Mutating a nanobody against a Bacteroides protein

The surface covered by this nanobody was mostly helical, with exposed hydrophobic side chains lying among asparagines, a serine and a glutamate. It belonged to a large polyvalent protein-associated domain-containing protein from Bacteroides, of which the sequence here may be a single domain. All structures were computed, and every binding outcome is a prediction drawn from those models, not a measurement.

Target sequence: MNKMTKNNIAMINREPGFRYRLLSRLQSDCDYYLGNGNRCKKHLWAGDEQEQINLMIELHNSFGPDKKPEWLTMDEILEYRNKMVATT

Starting nanobody: QVQLVESGGGLVQPGGSLRLSCAASGFDLSLYSMGWFRQDPGKEREFVAALSGVFGVTAYADSVKGRFTISRDNAKNTLYLQMNNPKPEDTAVYYCARIQYVGDGITVSEVEYWGQGTQVTVSS

Modelled complex:
Amino acid sequence: MNKMTKNNIAMINREPGFRYRLLSRLQSDCDYYLGNGNRCKKHLWAGDEQEQINLMIELHNSFGPDKKPEWLTMDEILEYRNKMVATT
Amino acid sequence: QVQLVESGGGLVQPGGSLRLSCAASGFDLSLYSMGWFRQDPGKEREFVAALSGVFGVTAYADSVKGRFTISRDNAKNTLYLQMNNPKPEDTAVYYCARIQYVGDGITVSEVEYWGQGTQVTVSS
Repeated sequence: MNKMTKNNIAMINREPGFRYRLLSRLQSDCDYYLGNGNRCKKHLWAGDEQEQINLMIELHNSFGPDKKPEWLTMDEILEYRNKMVATT
Repeated sequence: QVQLVESGGGLVQPGGSLRLSCAASGFDLSLYSMGWFRQDPGKEREFVAALSGVFGVTAYADSVKGRFTISRDNAKNTLYLQMNNPKPEDTAVYYCARIQYVGDGITVSEVEYWGQGTQVTVSS
């Protein structure tokens, strides 16, 4: 538990190019999970639906307004959350 | 249209307690990293405490560790700073801030939005 959080914090502190590439990978994993991956969480980089989404949110927030990736919005990340994470 | 409105400041005795509030509007506070900064007259604003949006990680300046606690109530979209055992050196204007992320060396350069500030005065 604390090991996963420490690793995620380390990712947020990496240089911008790495963070863009990781965010792109996380999105691709979500697309596969929802499509041909048949909702198997082992295909997710984080190995867990909620952890995957949380990392995407924090990575996206790590970019200032003028540096947000044009290929992924916060609304789209929240839509992945709606599709991947059970809510009550 | 992002707004941060601080409240709860005032006069407090040394060793007492005070809780500051920061009401956020225009965004979902639970998704963003938030922090408190403070400023003495004639000095730069300095970091006090931060809370990550979804990781649940807190960070504190060494000068307030063990005395101040940052928290939030997502249902009220409100950030808090609990100030226990305040000292005269804690006298300052306290600002709520939305920050890009919680990591090493949080400074004013990571702040996206500021509140207007609330005065805390610790009597001697």

Residues are numbered sequentially along each chain, without an antibody numbering scheme. At the start, the binder's CDR1 loop set L31 against target L78 and Y32 against target N61, with the L31 backbone also hydrogen bonding to N61. In CDR2, the backbones of G53, V54 and F55 hydrogen bonded to target E58. V54 lay against target N54, I57 and E58, while F55 spread across N8, I9, I12, N54, L55 and E58. In CDR3, Y101 touched target I12 and S62. Each mutant was built on the best design so far, the incumbent, and compared with it.

When G53Y was modeled, the complex was greatly destabilized. The CDR2 glycine had offered its backbone to target E58, and with tyrosine there no reliable pose emerged. A large ring may not fit where the loop runs so close to the helix.

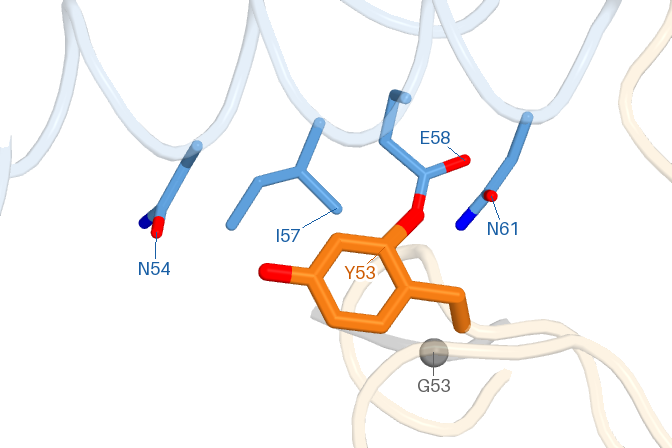
G53Y near target N54, I57, E58 and N61, with the old residue in gray, the new one in orange and the target's residues in blue. Dashes in these pictures mark polar contacts in a single prediction; the discussion ignores those that don't recur across predictions.

The predicted outcome of F55Q was a far less stable complex. Phenylalanine had covered a patch including target I9, I12 and L55, whereas the glutamine mutant could not be placed with confidence. A flexible amide was probably a poor substitute for a broad aromatic face.

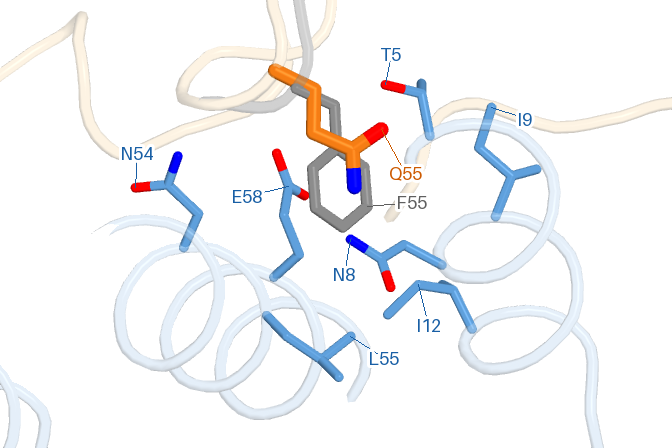
F55Q laid onto the earlier design's pose, near target N8, I9, I12, L55 and E58.

Y101T+E110S, applied to CDR3, yielded a tighter predicted binder. Threonine kept tyrosine's contacts with target I12 and S62, added a hydrogen bond to E58 and paired backbone to backbone with N61. Binder G103 gained a backbone hydrogen bond to target N13, while G53 lost its bond to E58. The smaller residue may have let the loop settle closer. Position 110 had no lasting contact either way, but its contribution could not be separated. This mutant became the incumbent.

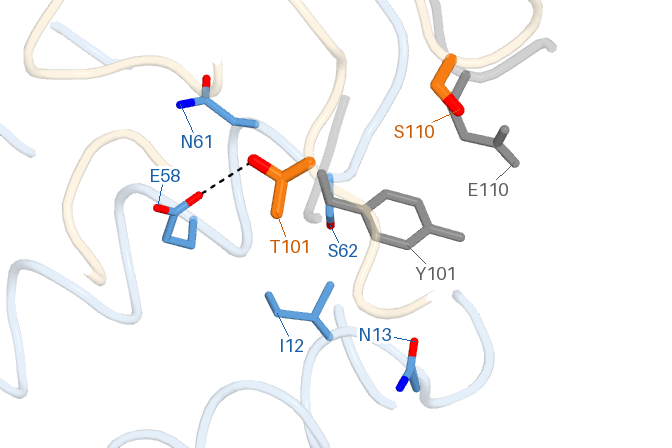
Y101T+E110S, with target I12, N13, E58, N61 and S62.

Against that incumbent, Q100S was predicted to bind more weakly. The CDR3 glutamine had hydrogen bonded to the backbone of target S62 and rested against S62 and F63, but serine only grazed that area. Neighboring T101 lost its I12 contact and its hydrogen bonds to E58 and N61. Gains elsewhere, including binder Y32 reaching target M74, evidently did not compensate.

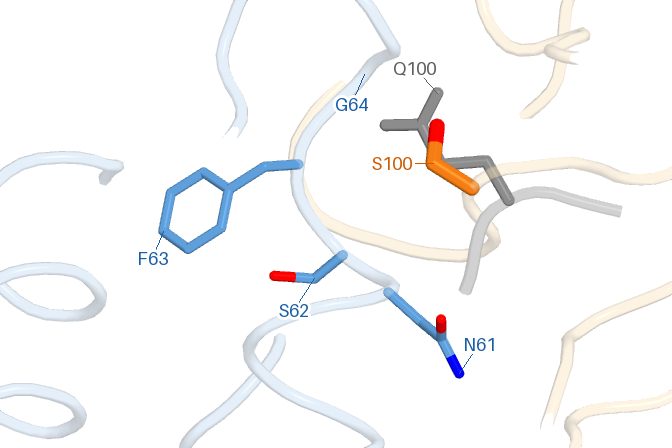
Q100S beside target N61, S62, F63 and G64.

L31S appeared severely detrimental to predicted binding. Leucine had given CDR1 a hydrophobic contact with target L78, and the serine mutant had no dependable pose. Serine could in principle make the same backbone bond to N61, so the missing nonpolar side chain was the likelier cause.

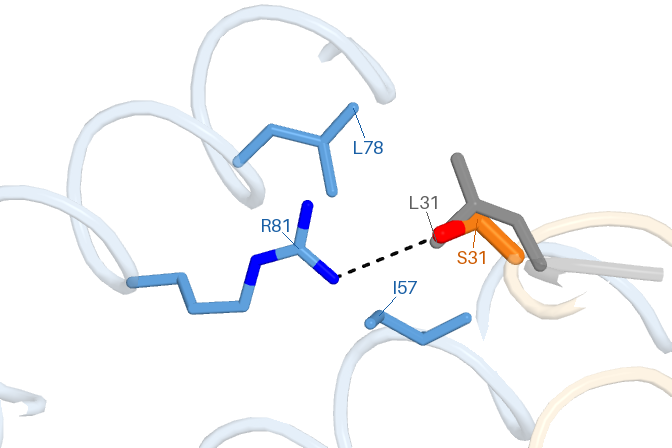
L31S near target I57, L78 and R81.

The F55M+V102Y mutant was predicted to engage the target much less strongly than the incumbent. Methionine touched target T5, I9 and E58 but gave up the ring's contacts with N8, N54 and L55. Tyrosine at 102, like valine before it, only brushed the target. Binder T101 also lost its I12 contact and both hydrogen bonds, and either mutation could have been responsible.

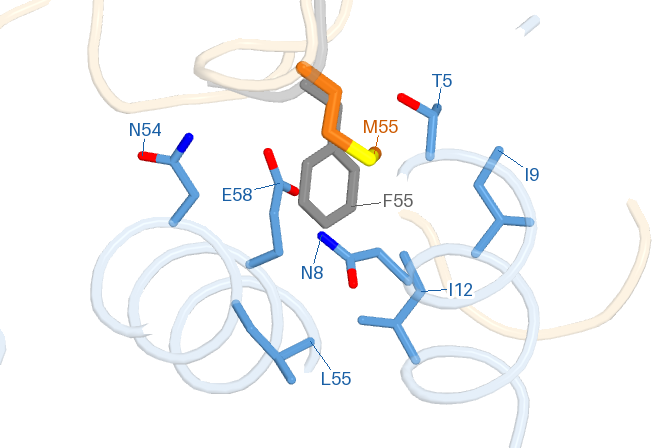
F55M among target T5, N8, I9, N54, L55 and E58.

Modeling Y32L left the complex much less stable. The CDR1 tyrosine had lain against target N61, and no convincing pose was found with leucine. A flat ring can lie along an asparagine amide in a way that a branched aliphatic side chain may not reproduce.

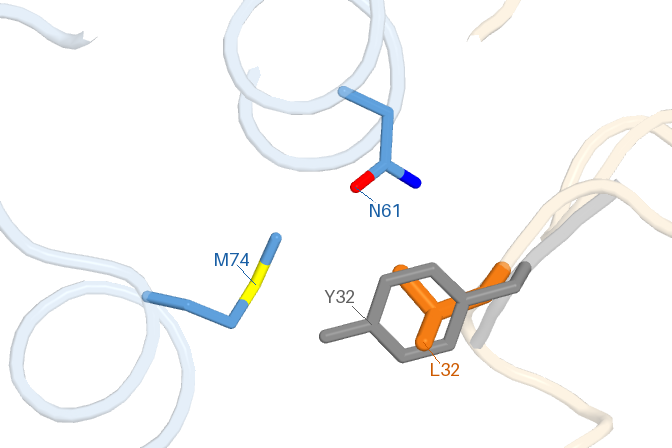
Y32L near target N61 and M74.

For S52N, the predicted outcome was an essentially unchanged complex. In CDR2, asparagine hydrogen bonded to target E58, which serine had scarcely touched, and binder F55 reached target T5. However, V54 lost its backbone bond to E58, so one bond may simply have replaced another. The incumbent kept its serine.

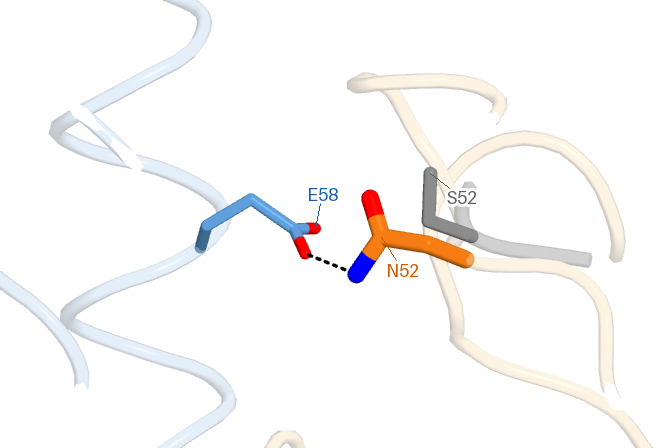
S52N beside target E58.

Y32T+D104G yielded a far looser predicted binder, with no trustworthy pose. In the incumbent, Y32 met target N61 and the backbone of D104 in CDR3 hydrogen bonded to target N13. Losing the ring again could account for the result, though glycine might also have made CDR3 more flexible.

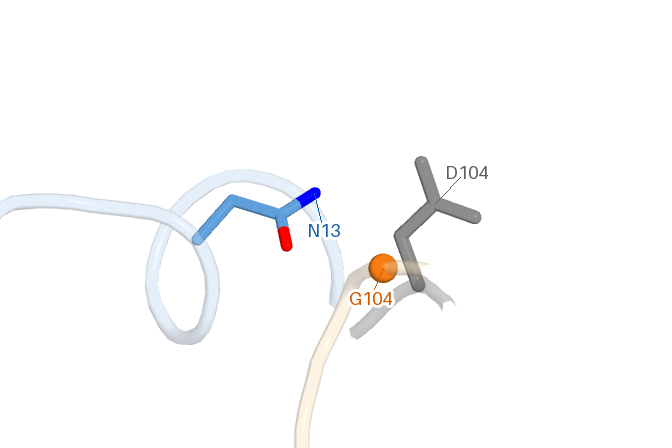
D104G near target N13.

Set against the incumbent, V54I was expected to bind more weakly. Isoleucine kept valine's contacts with target N54, I57 and E58, including the backbone hydrogen bond. Next door, binder F55 exchanged target L55 for T5. The extra methyl group may have nudged the ring aside, although the contacts gave no firm explanation.

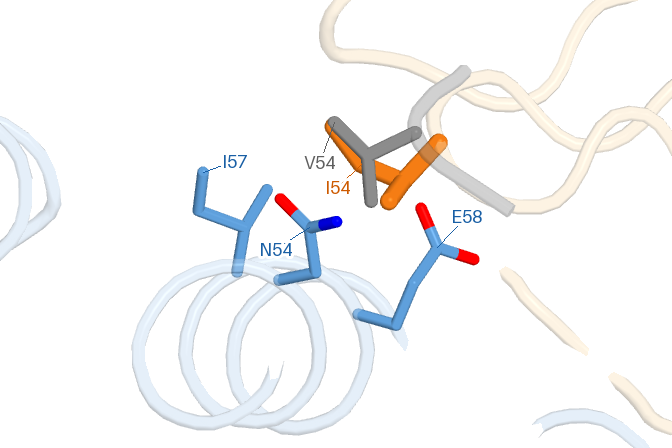
V54I against target N54, I57 and E58.

F55Y+E112L appeared beneficial to predicted binding. In CDR3, leucine reached target P65, a nonpolar loop residue, where glutamate had made no steady contact. Tyrosine kept a ring at 55 but rested only against target N54 and E58. Hydrogen bonds from binder V54 and T101 to E58, and from D104 to N13, were lost. The new proline contact was a plausible source of the gain, but neither mutation was tested alone. Both were carried forward.

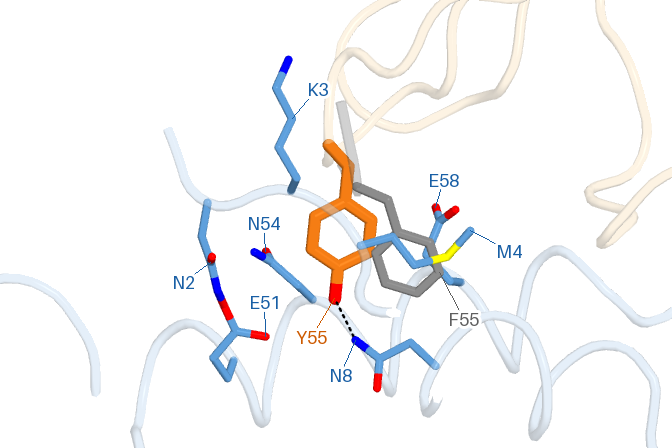
F55Y near target N8, E51, N54 and E58.

In the model, Y55V+L112D engaged the target far less strongly than the new incumbent, and its placement was uncertain. The pair removed the ring that lay against target N54 and E58 and put a charge where leucine had met P65. Either change could have done the damage.

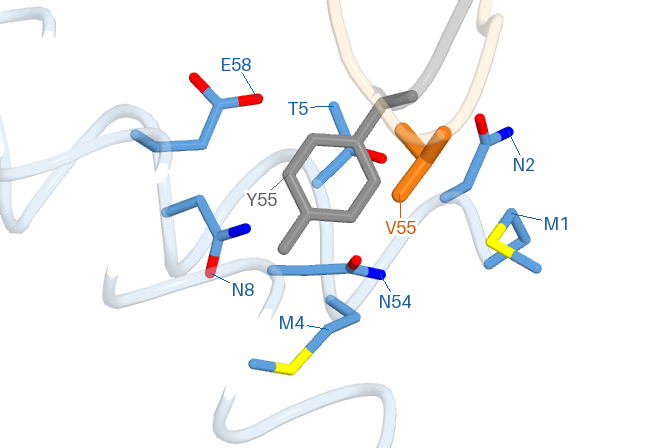
Y55V near target T5, N8, N54 and E58.

When Q100L was modeled, the complex was stabilized. Leucine gave up glutamine's hydrogen bond to target S62 and only skimmed N61 through G64, while binder T101 gained contact with E58. Serine had made similarly faint contacts and fared worse, so these did not explain the gain. Leucine's nonpolar bulk may have supported the shape of CDR3. Q100L joined the incumbent.

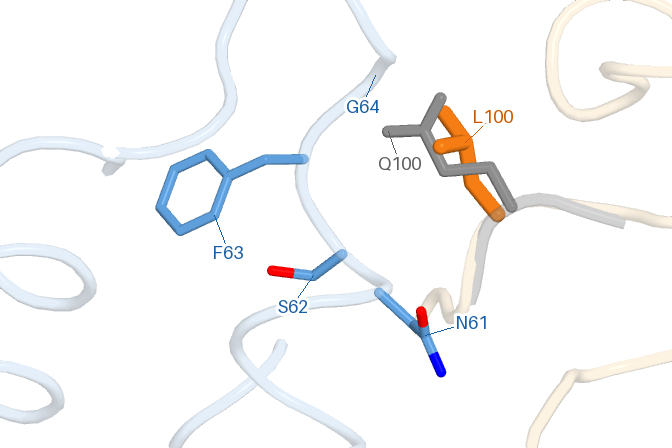
Q100L beside target N61, S62, F63 and G64.

The computed outcome of G103F was a more stable complex. Glycine had made a backbone hydrogen bond to target N13, whereas phenylalanine lay over I9 and I12. The backbones of binder V54 and Y55 also regained bonds to E58. The ring probably helped by covering the two isoleucines, which F55 had touched at the start. This mutation was kept too.

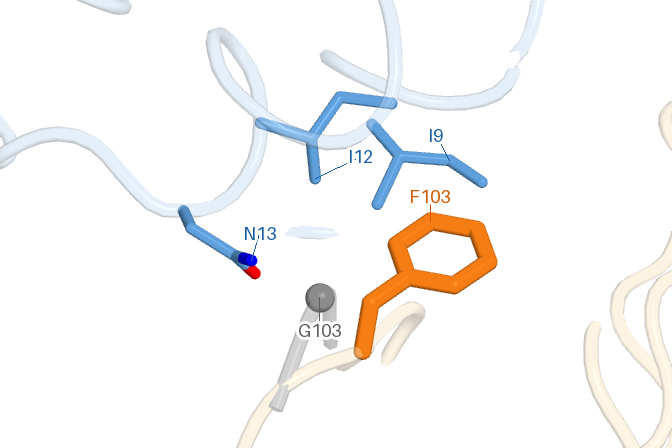
G103F with target I9, I12 and N13.

Y55D+L112I produced a much looser predicted binder. In the current incumbent, Y55 hydrogen bonded to target N8 and rested against N8, N54 and E58. Aspartate kept the backbone bond to E58 but lost N8 and N54, and brought its negative charge close to that glutamate. Isoleucine still touched P65, so repulsion and the missing ring were the likelier causes.

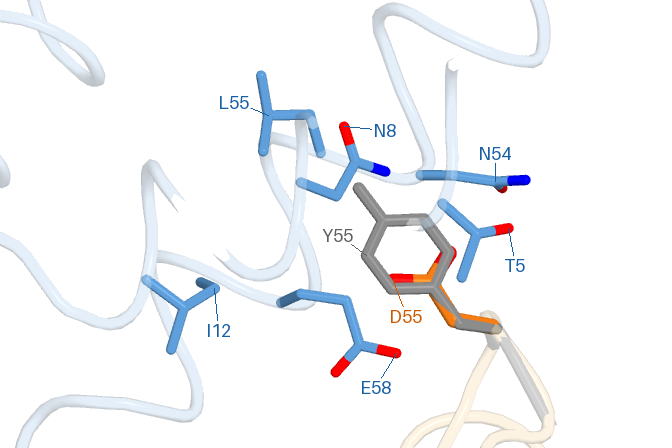
Y55D near target N8, N54, L55 and E58.

Compared with the incumbent, S52R+Y55K was predicted to bind far more weakly. S52 by now hydrogen bonded to target E58, as did the Y55 backbone, and the mutant had no credible pose. Positive charges might seem to suit a glutamate, but two long side chains may have crowded the site, and the ring at 55 was gone.

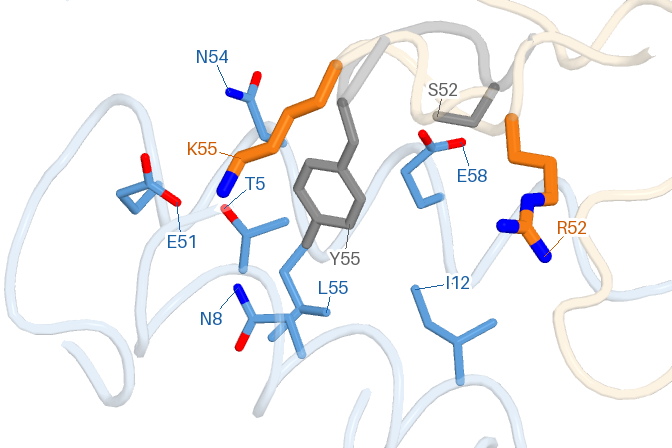
S52R+Y55K laid onto the earlier design's pose, near target N8, E51, N54 and E58.

S52A+L100D appeared highly detrimental to predicted binding, and no pose could be assigned with confidence. Alanine removed the hydroxyl that could bond to target E58, while aspartate replaced leucine with a charge near S62 and F63. Their effects could not be told apart.

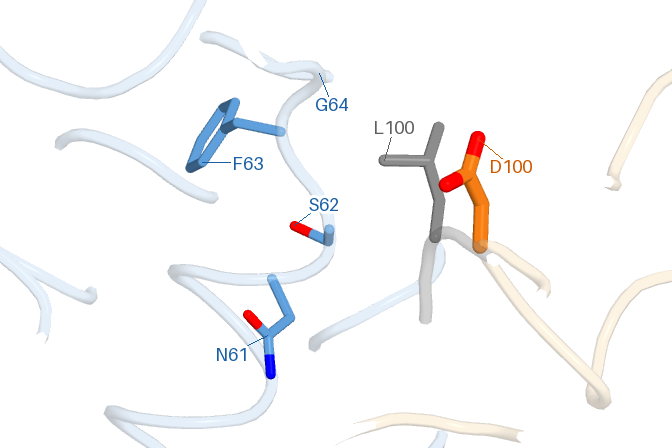
L100D near target N61, S62, F63 and G64.

The best design overall was therefore the G103F mutant, carrying F55Y+Q100L+Y101T+G103F+E110S+E112L relative to the start. It was predicted to bind far better than the starting nanobody, with a confidently modeled interface.

Final nanobody: QVQLVESGGGLVQPGGSLRLSCAASGFDLSLYSMGWFRQDPGKEREFVAALSGVYGVTAYADSVKGRFTISRDNAKNTLYLQMNNPKPEDTAVYYCARILTVFDGITVSSVLYWGQGTQVTVSS

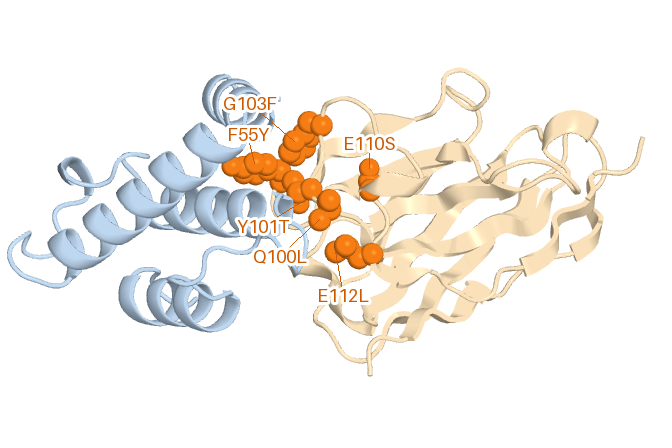
The whole final complex, with the target in pale blue, the binder in pale orange and the side chains that differ from the start as orange spheres.

Taken together, the predictions favored a binder that surrounded target E58 with uncharged hydrogen-bonding groups, supplied by S52, T101 and the backbones of V54 and Y55. Target N61 was met by the backbones of binder L31 and T101 and by the ring of Y32. Around this polar center, the models favored nonpolar cover: leucine at 31 for target L78, valine at 54 for I57, phenylalanine at 103 for I9 and I12 and, less certainly, leucine at 112 for P65. They also preferred an aromatic ring at 55 and leucine at 100, despite the latter's light contact.

The predictions argued against bulk at binder position 53, even a little extra size at 54, serine at 31 or 100, and losing the ring at 32 or 55. Mutants that placed charges at 52, 55, 100 or 112 all fared badly in the models, although each carried two mutations, so avoiding charge there remained the more tentative lesson.